The target is a Spx/MgsR family RNA polymerase-binding regulatory protein from a Chloroflexia bacterium.

Target sequence: MIDAWIYSSCSSCKSTEAMLRDSGIAFNRRDFFKERFSRDELASLLSQAGLTTGDVLSRRSKVYQSRQDEIDQLDDDALLALMIEEPTLLRRPIVIGDGGVVIGHNPGQLEALISANHDNPVLSKE

Starting minibinder sequence: SEEEEERIKEELLDRLFERVKPFDIEENLLINRGASKEEIDELLRGLKRVADEFLREGRRLLSERQFKKYKKEVEDMVFN

Computed backbone of the complex, before any changes:
């Protein structure tokens, strides 16, 4: 099953969601501005995916651009806490399924993820 | 008319989306290869130039009320 964490105004999210819908694959959609990550949720996601806080840090965001000296000095625990408070600091979308995690709009990785989940023998056999 | 302004706003945002898509892809490529802060900053400058272009066009075509809404949508799309 694919879970997609998105923000509807985000261009990367629009592109990724369009690919998911065009593929016909079932997915759970979560708008993380409306339903924030808890600390445990985000930490578990990163641990499960083998990712660091730096891997999901959005340097493009206005918050990072205005506070980068401060943010660059935070340890992982402090950065996680700030990401909960300021969700624009998270790269988006985040798509999780069998076979991996896709961060940001990456058509090649997303297509590979969709393929891995479309052929689930329990769910996809006719 | 309100319908005409909404159509103009939608068209501008559709065009902006197409202009931003290559930046979204390039950003991921840069991040995946461990690109420098300077390379990311250059991409952000390009994004800002695109945003400024679309804000100028929107200011010309939209009422003050609709422009305020449009500006927020441009900024959200470009600096996500």
């Amino acid at each position: 099953m694919i879970d997609a964490w998105i923000y509807s105004s985000c261009s990367s999210c629009k592109s990724t969601e369009a690919m998911l819908r065009d593929s016909g694959i079932a997915f759970n959609r979560r708008d993380f501005f409306k339903e924030r990550f808890s600390r445990d949720e985000l930490a578990s996601l990163l641990s499960q995916a083998g990712l660091t806080t730096g891997d999901v840090l959005s340097r493009r965001s206005k918050v990072y651009q205005s506070r980068q000296d401060e943010i660059d000095q935070l340890d992982d625990d402090a950065l996680l806490a700030l990401m909960i408070e300021e969700p624009t600091l998270l790269r988006r979308p985040i798509v999780i399924g069998d076979g991996g995690v896709v961060i940001g709009h990456n058509p090649g990785q997303l297509e590979a993820l969709i393929s891995a989940n479309h052929d689930n023998p329990v769910l996809s056999k006719e | 008319s309100e319908e005409e302004e909404e159509r103009i706003k939608e068209e501008l945002l559709d065009r902006l989306f197409e202009r931003v898509k290559p930046f979204d892809i390039e950003e991921n490529l840069l991040i995946n290869r461990g690109a420098s802060k300077e390379e990311i900053d250059e991409l952000l400058r390009g994004l800002k130039r695109v945003a400024d272009e679309f804000l100028r066009e929107g200011r010309r075509l939209l009422s003050e009320r609709q422009f305020k809404k449009y500006k927020k949508e441009v900024e959200d799309m470009v600096f996500n």

All structures and effects described here come from computational prediction, not from measurement.

## Mutant 1: L44Y

The L44Y mutant shows improved predicted binding and becomes the working design. Leu44, in the binder's second helix, packs against target Arg60 alone, while tyrosine reaches both Arg59 and Arg60. A broad aromatic ring probably suits these long, flat-tipped side chains. Binder Asn28 also trades its hydrogen bond to target Arg91 for one to Asn106.

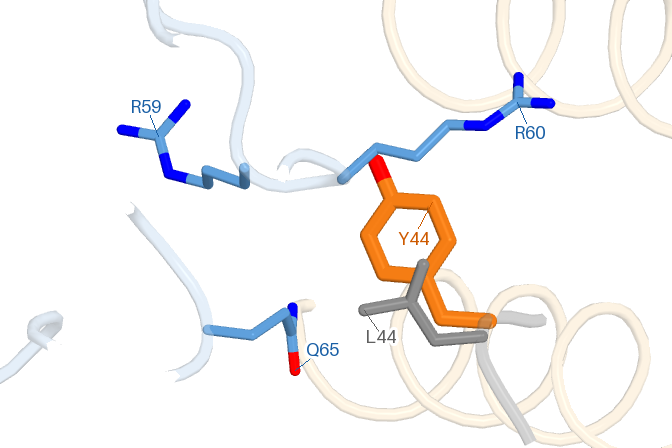
L44Y near target Arg59, Arg60 and Gln65, with the old side chain gray, the new one orange and target residues blue. Only one of the repeated predictions is pictured each time, with dashes for its possible hydrogen bonds; a bond that most other predictions lack is treated as absent in the text.

## Mutant 2: E27N/N80D

With E27N/N80D in place, predicted binding is much weaker than for the working design. In the binder's first helix, neutral Asn27 gives up the salt bridge that glutamate makes with target Arg60. At the C-terminus, Asp80 gains a salt bridge to target Arg92 and a hydrogen bond to Ser12. The lost bridge may outweigh these gains, though either substitution could be responsible.

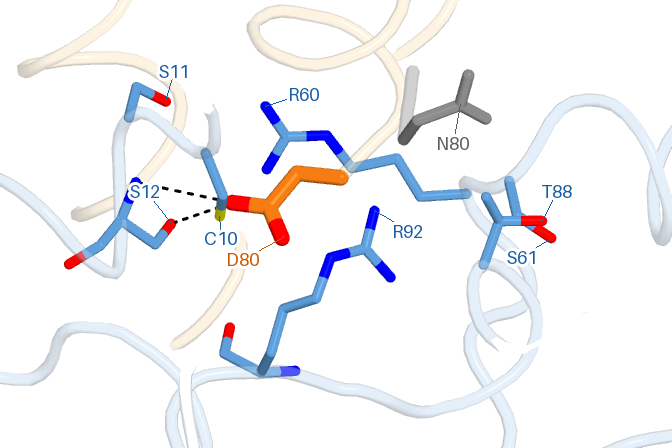
N80D with target Cys10, Ser12, Arg60, Thr88 and Arg92.

## Mutant 3: Y44L/F79E

Y44L/F79E seems to diminish affinity in the model. Restoring leucine at binder position 44 removes the packing on target Arg59, undoing the earlier gain. Glu79, in the third helix, lies against target Lys62 as phenylalanine does, but forms no salt bridge despite the opposite charges.

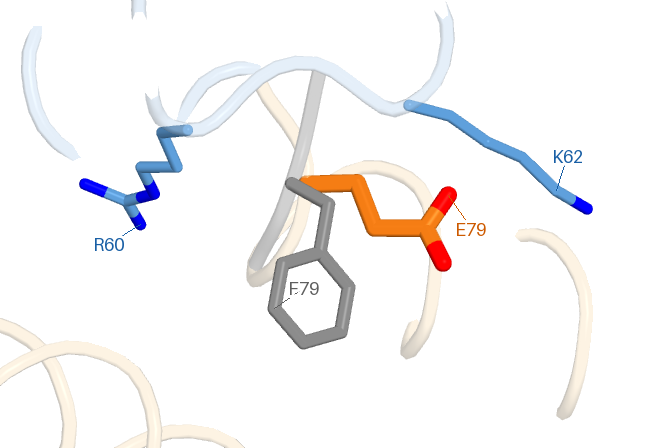
F79E beside target Arg60 and Lys62.

## Mutant 4: D24T

D24T, in the binder's first helix, greatly weakens predicted binding. Asp24 hydrogen-bonds to target Ser11 and Ser12, including the Ser12 backbone, and forms a salt bridge with Arg60. With threonine, the binder cannot be placed reliably. A single neutral hydroxyl presumably cannot replace a carboxylate that serves so many partners.

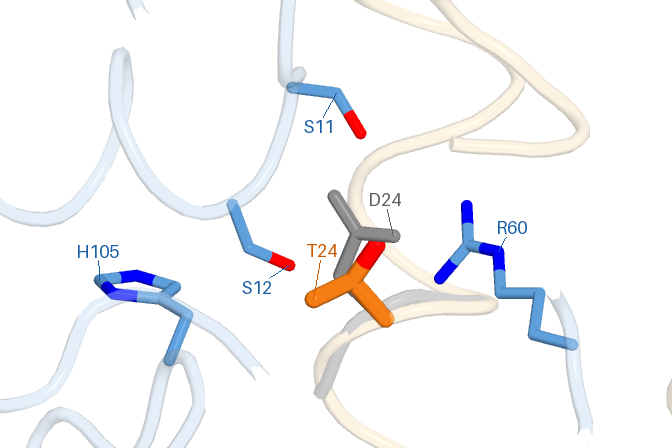
D24T laid onto the earlier design's pose, with target Ser11, Ser12, Arg60 and His105.

## Mutant 5: E75L/M77F

The binder bearing E75L/M77F is expected to hold the target less well than the working design. Both sites are in the third helix. Leu75 loses glutamate's salt bridge and packing with target Lys62, while Phe77 rests on target Ser11 as methionine does. The missing charge pair is a plausible cause, but it is not tested alone.

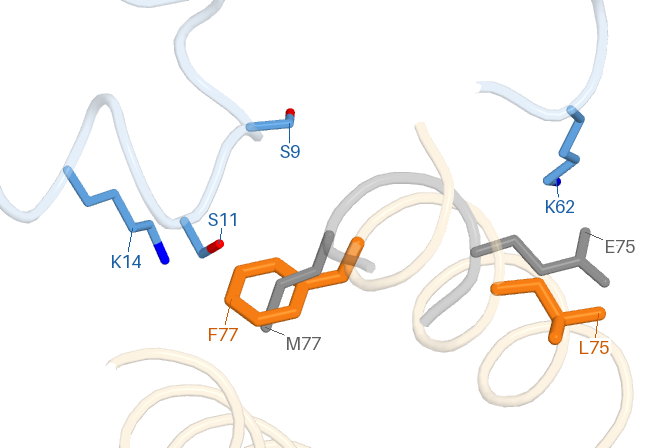
E75L/M77F with target Ser9, Ser11, Lys14 and Lys62.

## Mutant 6: F17N/E75R

For F17N/E75R, predicted affinity falls far below that of the working design. Phe17, in the binder's first helix, packs on target Ser11 and Lys14; the smaller asparagine offers only a hydrogen bond to Ser11. Arg75 replaces the salt bridge to target Lys62 with a glancing contact between like charges. Both changes could contribute.

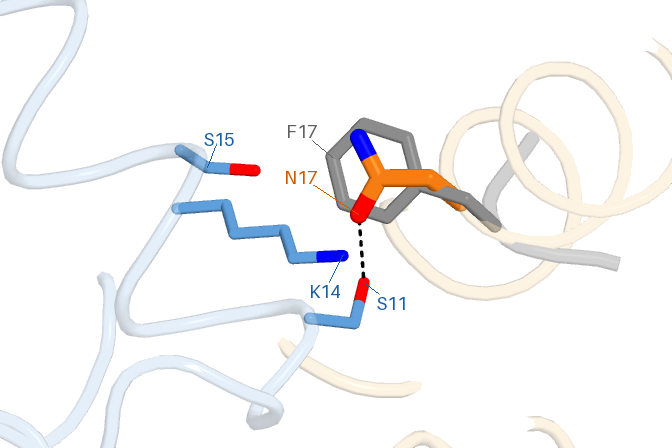
F17N near target Ser11, Lys14 and Ser15.

## Mutant 7: Y44K/F79L

The Y44K/F79L mutant shows sharply reduced predicted binding. No dependable bound arrangement emerges, so the new contacts are unknown. Lysine would put a positive charge where binder Tyr44 meets target Arg59 and Arg60, making repulsion a reasonable suspicion. The effect of exchanging Phe79 for leucine beside target Lys62 cannot be separated out.

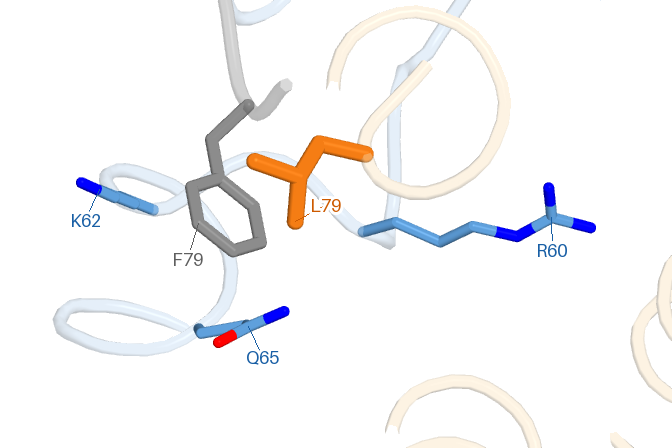
F79L near target Arg60, Lys62 and Gln65.

## Mutant 8: F17H

With F17H in place, predicted binding is stronger, and this mutant becomes the working design. Histidine keeps phenylalanine's packing on target Ser11 and Lys14 and adds hydrogen bonds to the Ser11 backbone and to Ser15. Binder Val20 and Met77 also gain packing on this target helix. A ring that can hydrogen-bond appears well matched to such a serine-rich surface.

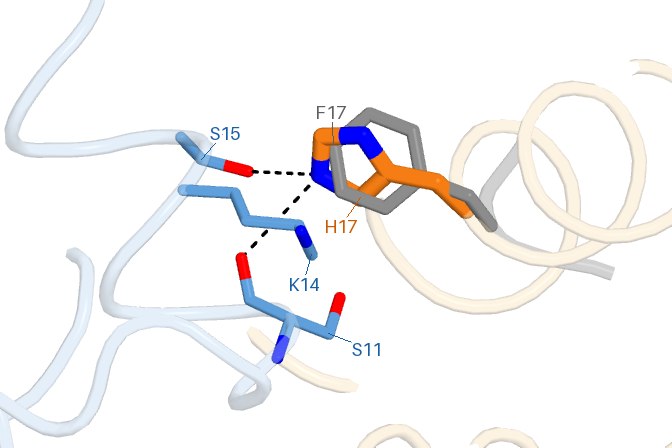
F17H against target Ser11, Lys14 and Ser15.

## Mutant 9: E39R/F79I

E39R/F79I seems to enhance affinity in the model, and both substitutions join the working design. Binder position 39, in the second helix, makes no lasting target contact with either residue. Ile79 packs on target Lys62 as phenylalanine does, while binder Glu75 stops packing against that lysine but keeps its salt bridge. These contacts do not explain the gain, and neither substitution can be credited alone.

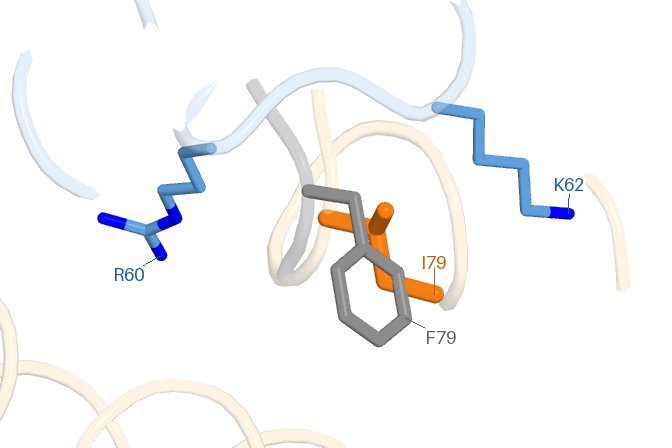
F79I beside target Arg60 and Lys62.

## Mutant 10: R19E/N32S

R19E/N32S, in the binder's first helix, weakens predicted binding. Position 19 stays clear of the target before and after. Asn32 only brushes target Asn106 and Gln109, and the shorter serine loses that touch; binder Asn28 also stops packing on target His105. These small differences leave the cause unclear.

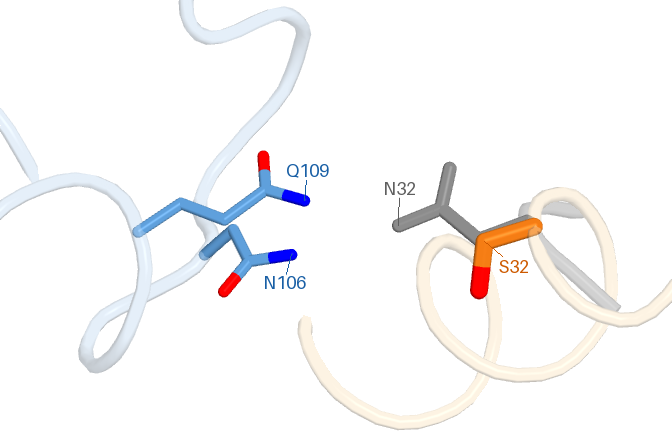
N32S near target Asn106 and Gln109.

## Mutant 11: H17D

The binder bearing H17D is expected to hold the target far less well than the working design. Aspartate packs on and hydrogen-bonds to target Ser11, but loses histidine's contacts with Lys14 and Ser15. Binder Asp24 also loses its hydrogen bonds to target Ser11 and the Ser12 backbone. Polarity alone appears insufficient at position 17 without the reach and surface of a ring.

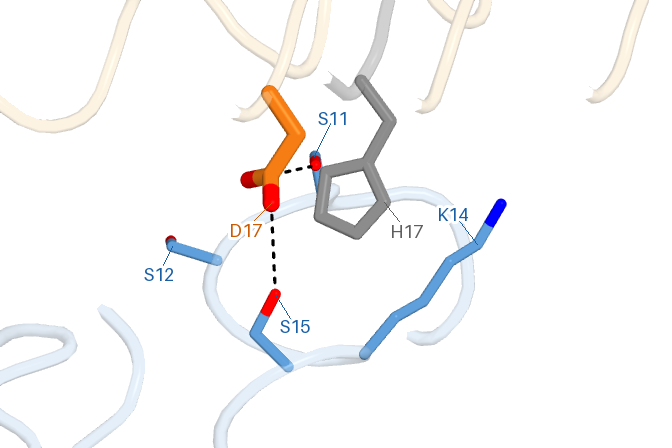
H17D with target Ser11, Ser12, Lys14 and Ser15.

## Mutant 12: D24S/L47K

For D24S/L47K, predicted affinity is greatly diminished. Binder Ser24 merely grazes target Ser12, abandoning aspartate's hydrogen bonds and salt bridge. In the second helix, Lys47 loses leucine's faint contact with target Arg60. The binder shifts, and its Asp41 pairs with Arg60. The result fits a need for Asp24, although the added lysine may also hurt.

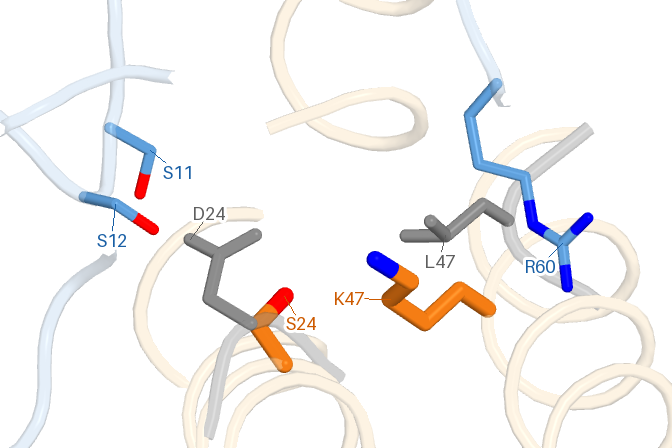
D24S/L47K with target Ser11, Ser12 and Arg60.

## Mutant 13: K48F

The K48F mutant shows essentially unchanged predicted binding and is not carried forward. Lys48, in the binder's second helix, has no persistent target contact, whereas phenylalanine packs on target Gln65. A ring against this polar, apparently peripheral residue seems to add little.

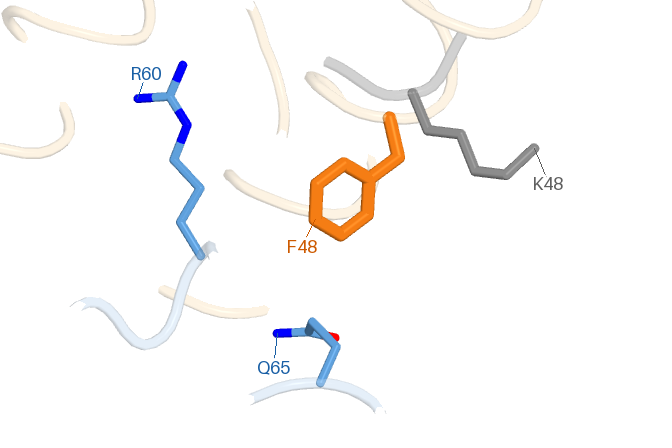
K48F near target Arg60 and Gln65.

## Mutant 14: D24V/L47Q

With D24V/L47Q in place, predicted binding is far weaker than for the working design. The model settles on no trustworthy placement. Valine at binder position 24 can supply neither side-chain hydrogen bonds to the target serines nor a charge for Arg60. Since Leu47 only skims that arginine and D24T alone is similarly damaging, losing Asp24 is the likelier cause.

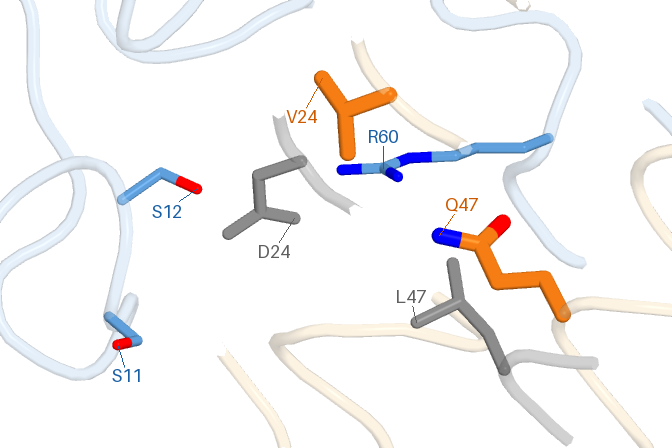
D24V/L47Q with target Ser11, Ser12 and Arg60.

## Mutant 15: H17F/N80Q

H17F/N80Q seems to lower affinity in the model. Binder Phe17 packs on target Ser11, Lys14 and Ser15 but lacks histidine's hydrogen bonds. Gln80 keeps its backbone hydrogen bond to target Arg92, while its packing moves from Thr88 to Cys10, Arg60 and Arg92. The decline is consistent with the advantage histidine shows in mutant 8, leaving the effect of glutamine uncertain.

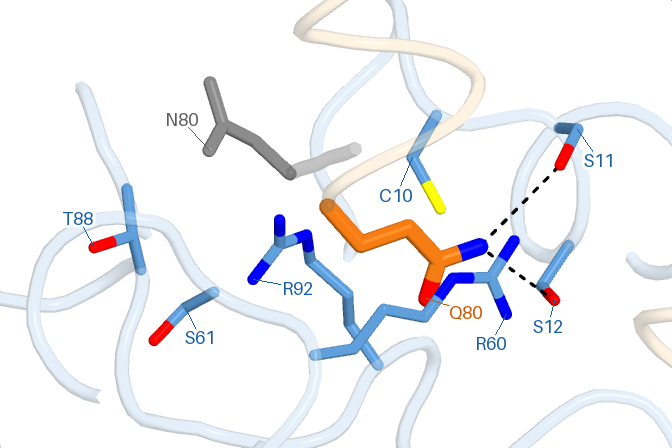
N80Q with target Cys10, Arg60, Thr88 and Arg92.

## Mutant 16: V78E

V78E, in the binder's third helix, greatly weakens predicted binding. Both residues hydrogen-bond to target Arg60 through their backbone, and glutamate adds no salt bridge. Binder Met77 loses its backbone hydrogen bond to target Ser11 and gains one to Arg60. The contacts explain little of so large a drop; valine may help hold the end of this helix in position.

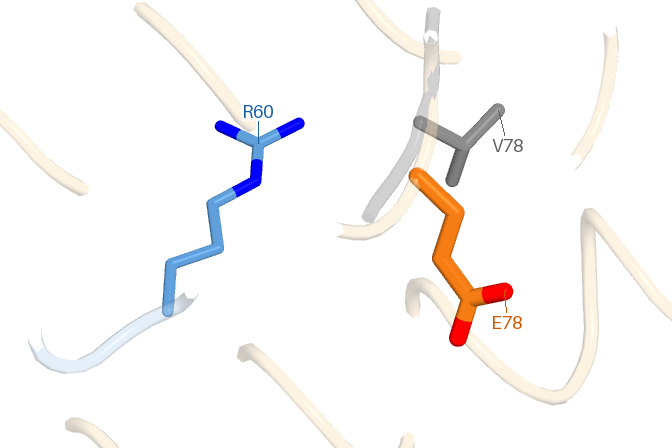
V78E beside target Arg60.

## Mutant 17: E27K

The binder bearing E27K is expected to hold the target much less well than the working design. Lys27 makes no stable target contact, and the salt bridges to target Arg60 from binder positions 27 and 24 both disappear. Together with mutant 2, this suggests that position 27 needs a negative charge.

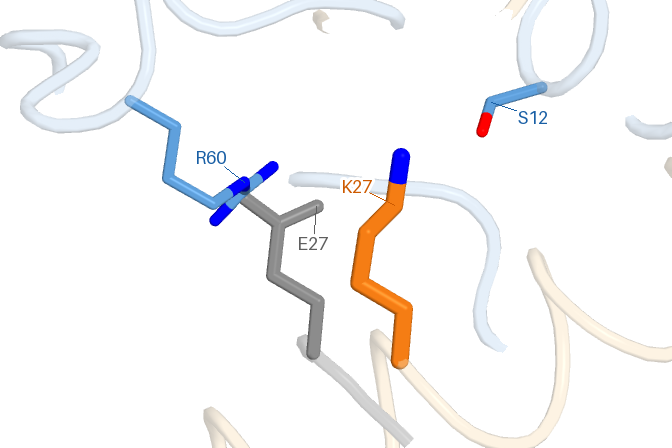
E27K near target Ser12 and Arg60.

## Mutant 18: I25Y

For I25Y, predicted affinity is well below that of the working design, a large loss. Ile25, in the binder's first helix, packs on target His105 and Pro107, while tyrosine keeps only Pro107. Binder Asp24 loses a hydrogen bond to target Ser12, and Asn28 its packing on His105. The larger ring probably fits poorly and disturbs its neighbors.

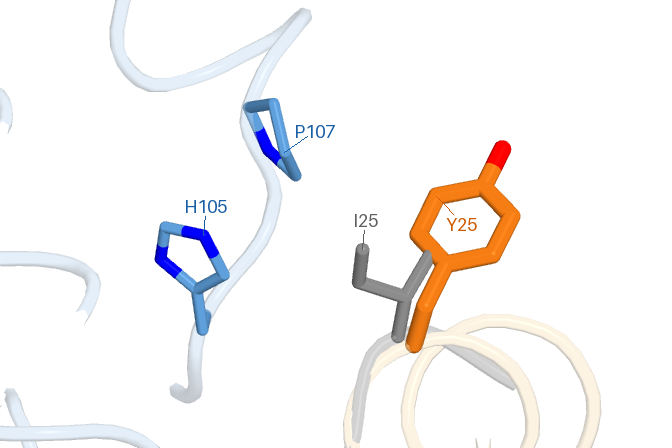
I25Y against target His105 and Pro107.

## The final design

The best design overall is mutant 9, which carries F17H/E39R/L44Y/F79I. It is predicted to bind far better than the starting design, with a confidently modelled interface.

Final sequence: SEEEEERIKEELLDRLHERVKPFDIEENLLINRGASKERIDELYRGLKRVADEFLREGRRLLSERQFKKYKKEVEDMVIN

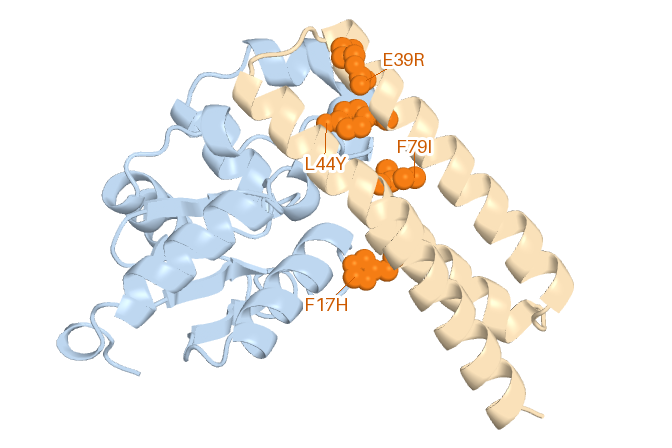
The final complex, with the target pale blue, the binder pale orange and side chains that differ from the start as orange spheres.

## What the target wants

The predictions favor a binder built around target Arg60 and the serines nearby. Binder Asp24 links Ser11, Ser12 and Arg60, and Glu27 gives the arginine a second acidic partner. Every mutant that replaces either acid fares far worse.

Rings are favored at two binder positions: histidine at 17, which both packs and hydrogen-bonds along target Ser11, Lys14 and Ser15, and tyrosine at 44, against target Arg59 and Arg60. Position 25 prefers compact isoleucine to tyrosine beside target His105 and Pro107. Next to it in the interface, binder Asn28 hydrogen-bonds to target Asn106 and the Ile103 backbone, though it is never varied.

In the binder's third helix, the predictions support keeping Val78 and, on evidence from paired substitutions only, Glu75 and a hydrophobic residue such as Ile79 at target Lys62.

They argue against lysines facing the target's arginines, short polar side chains at binder position 17, and adding acids simply because the surface is basic: aspartate at 17 and glutamate at 78 each bring a large predicted loss.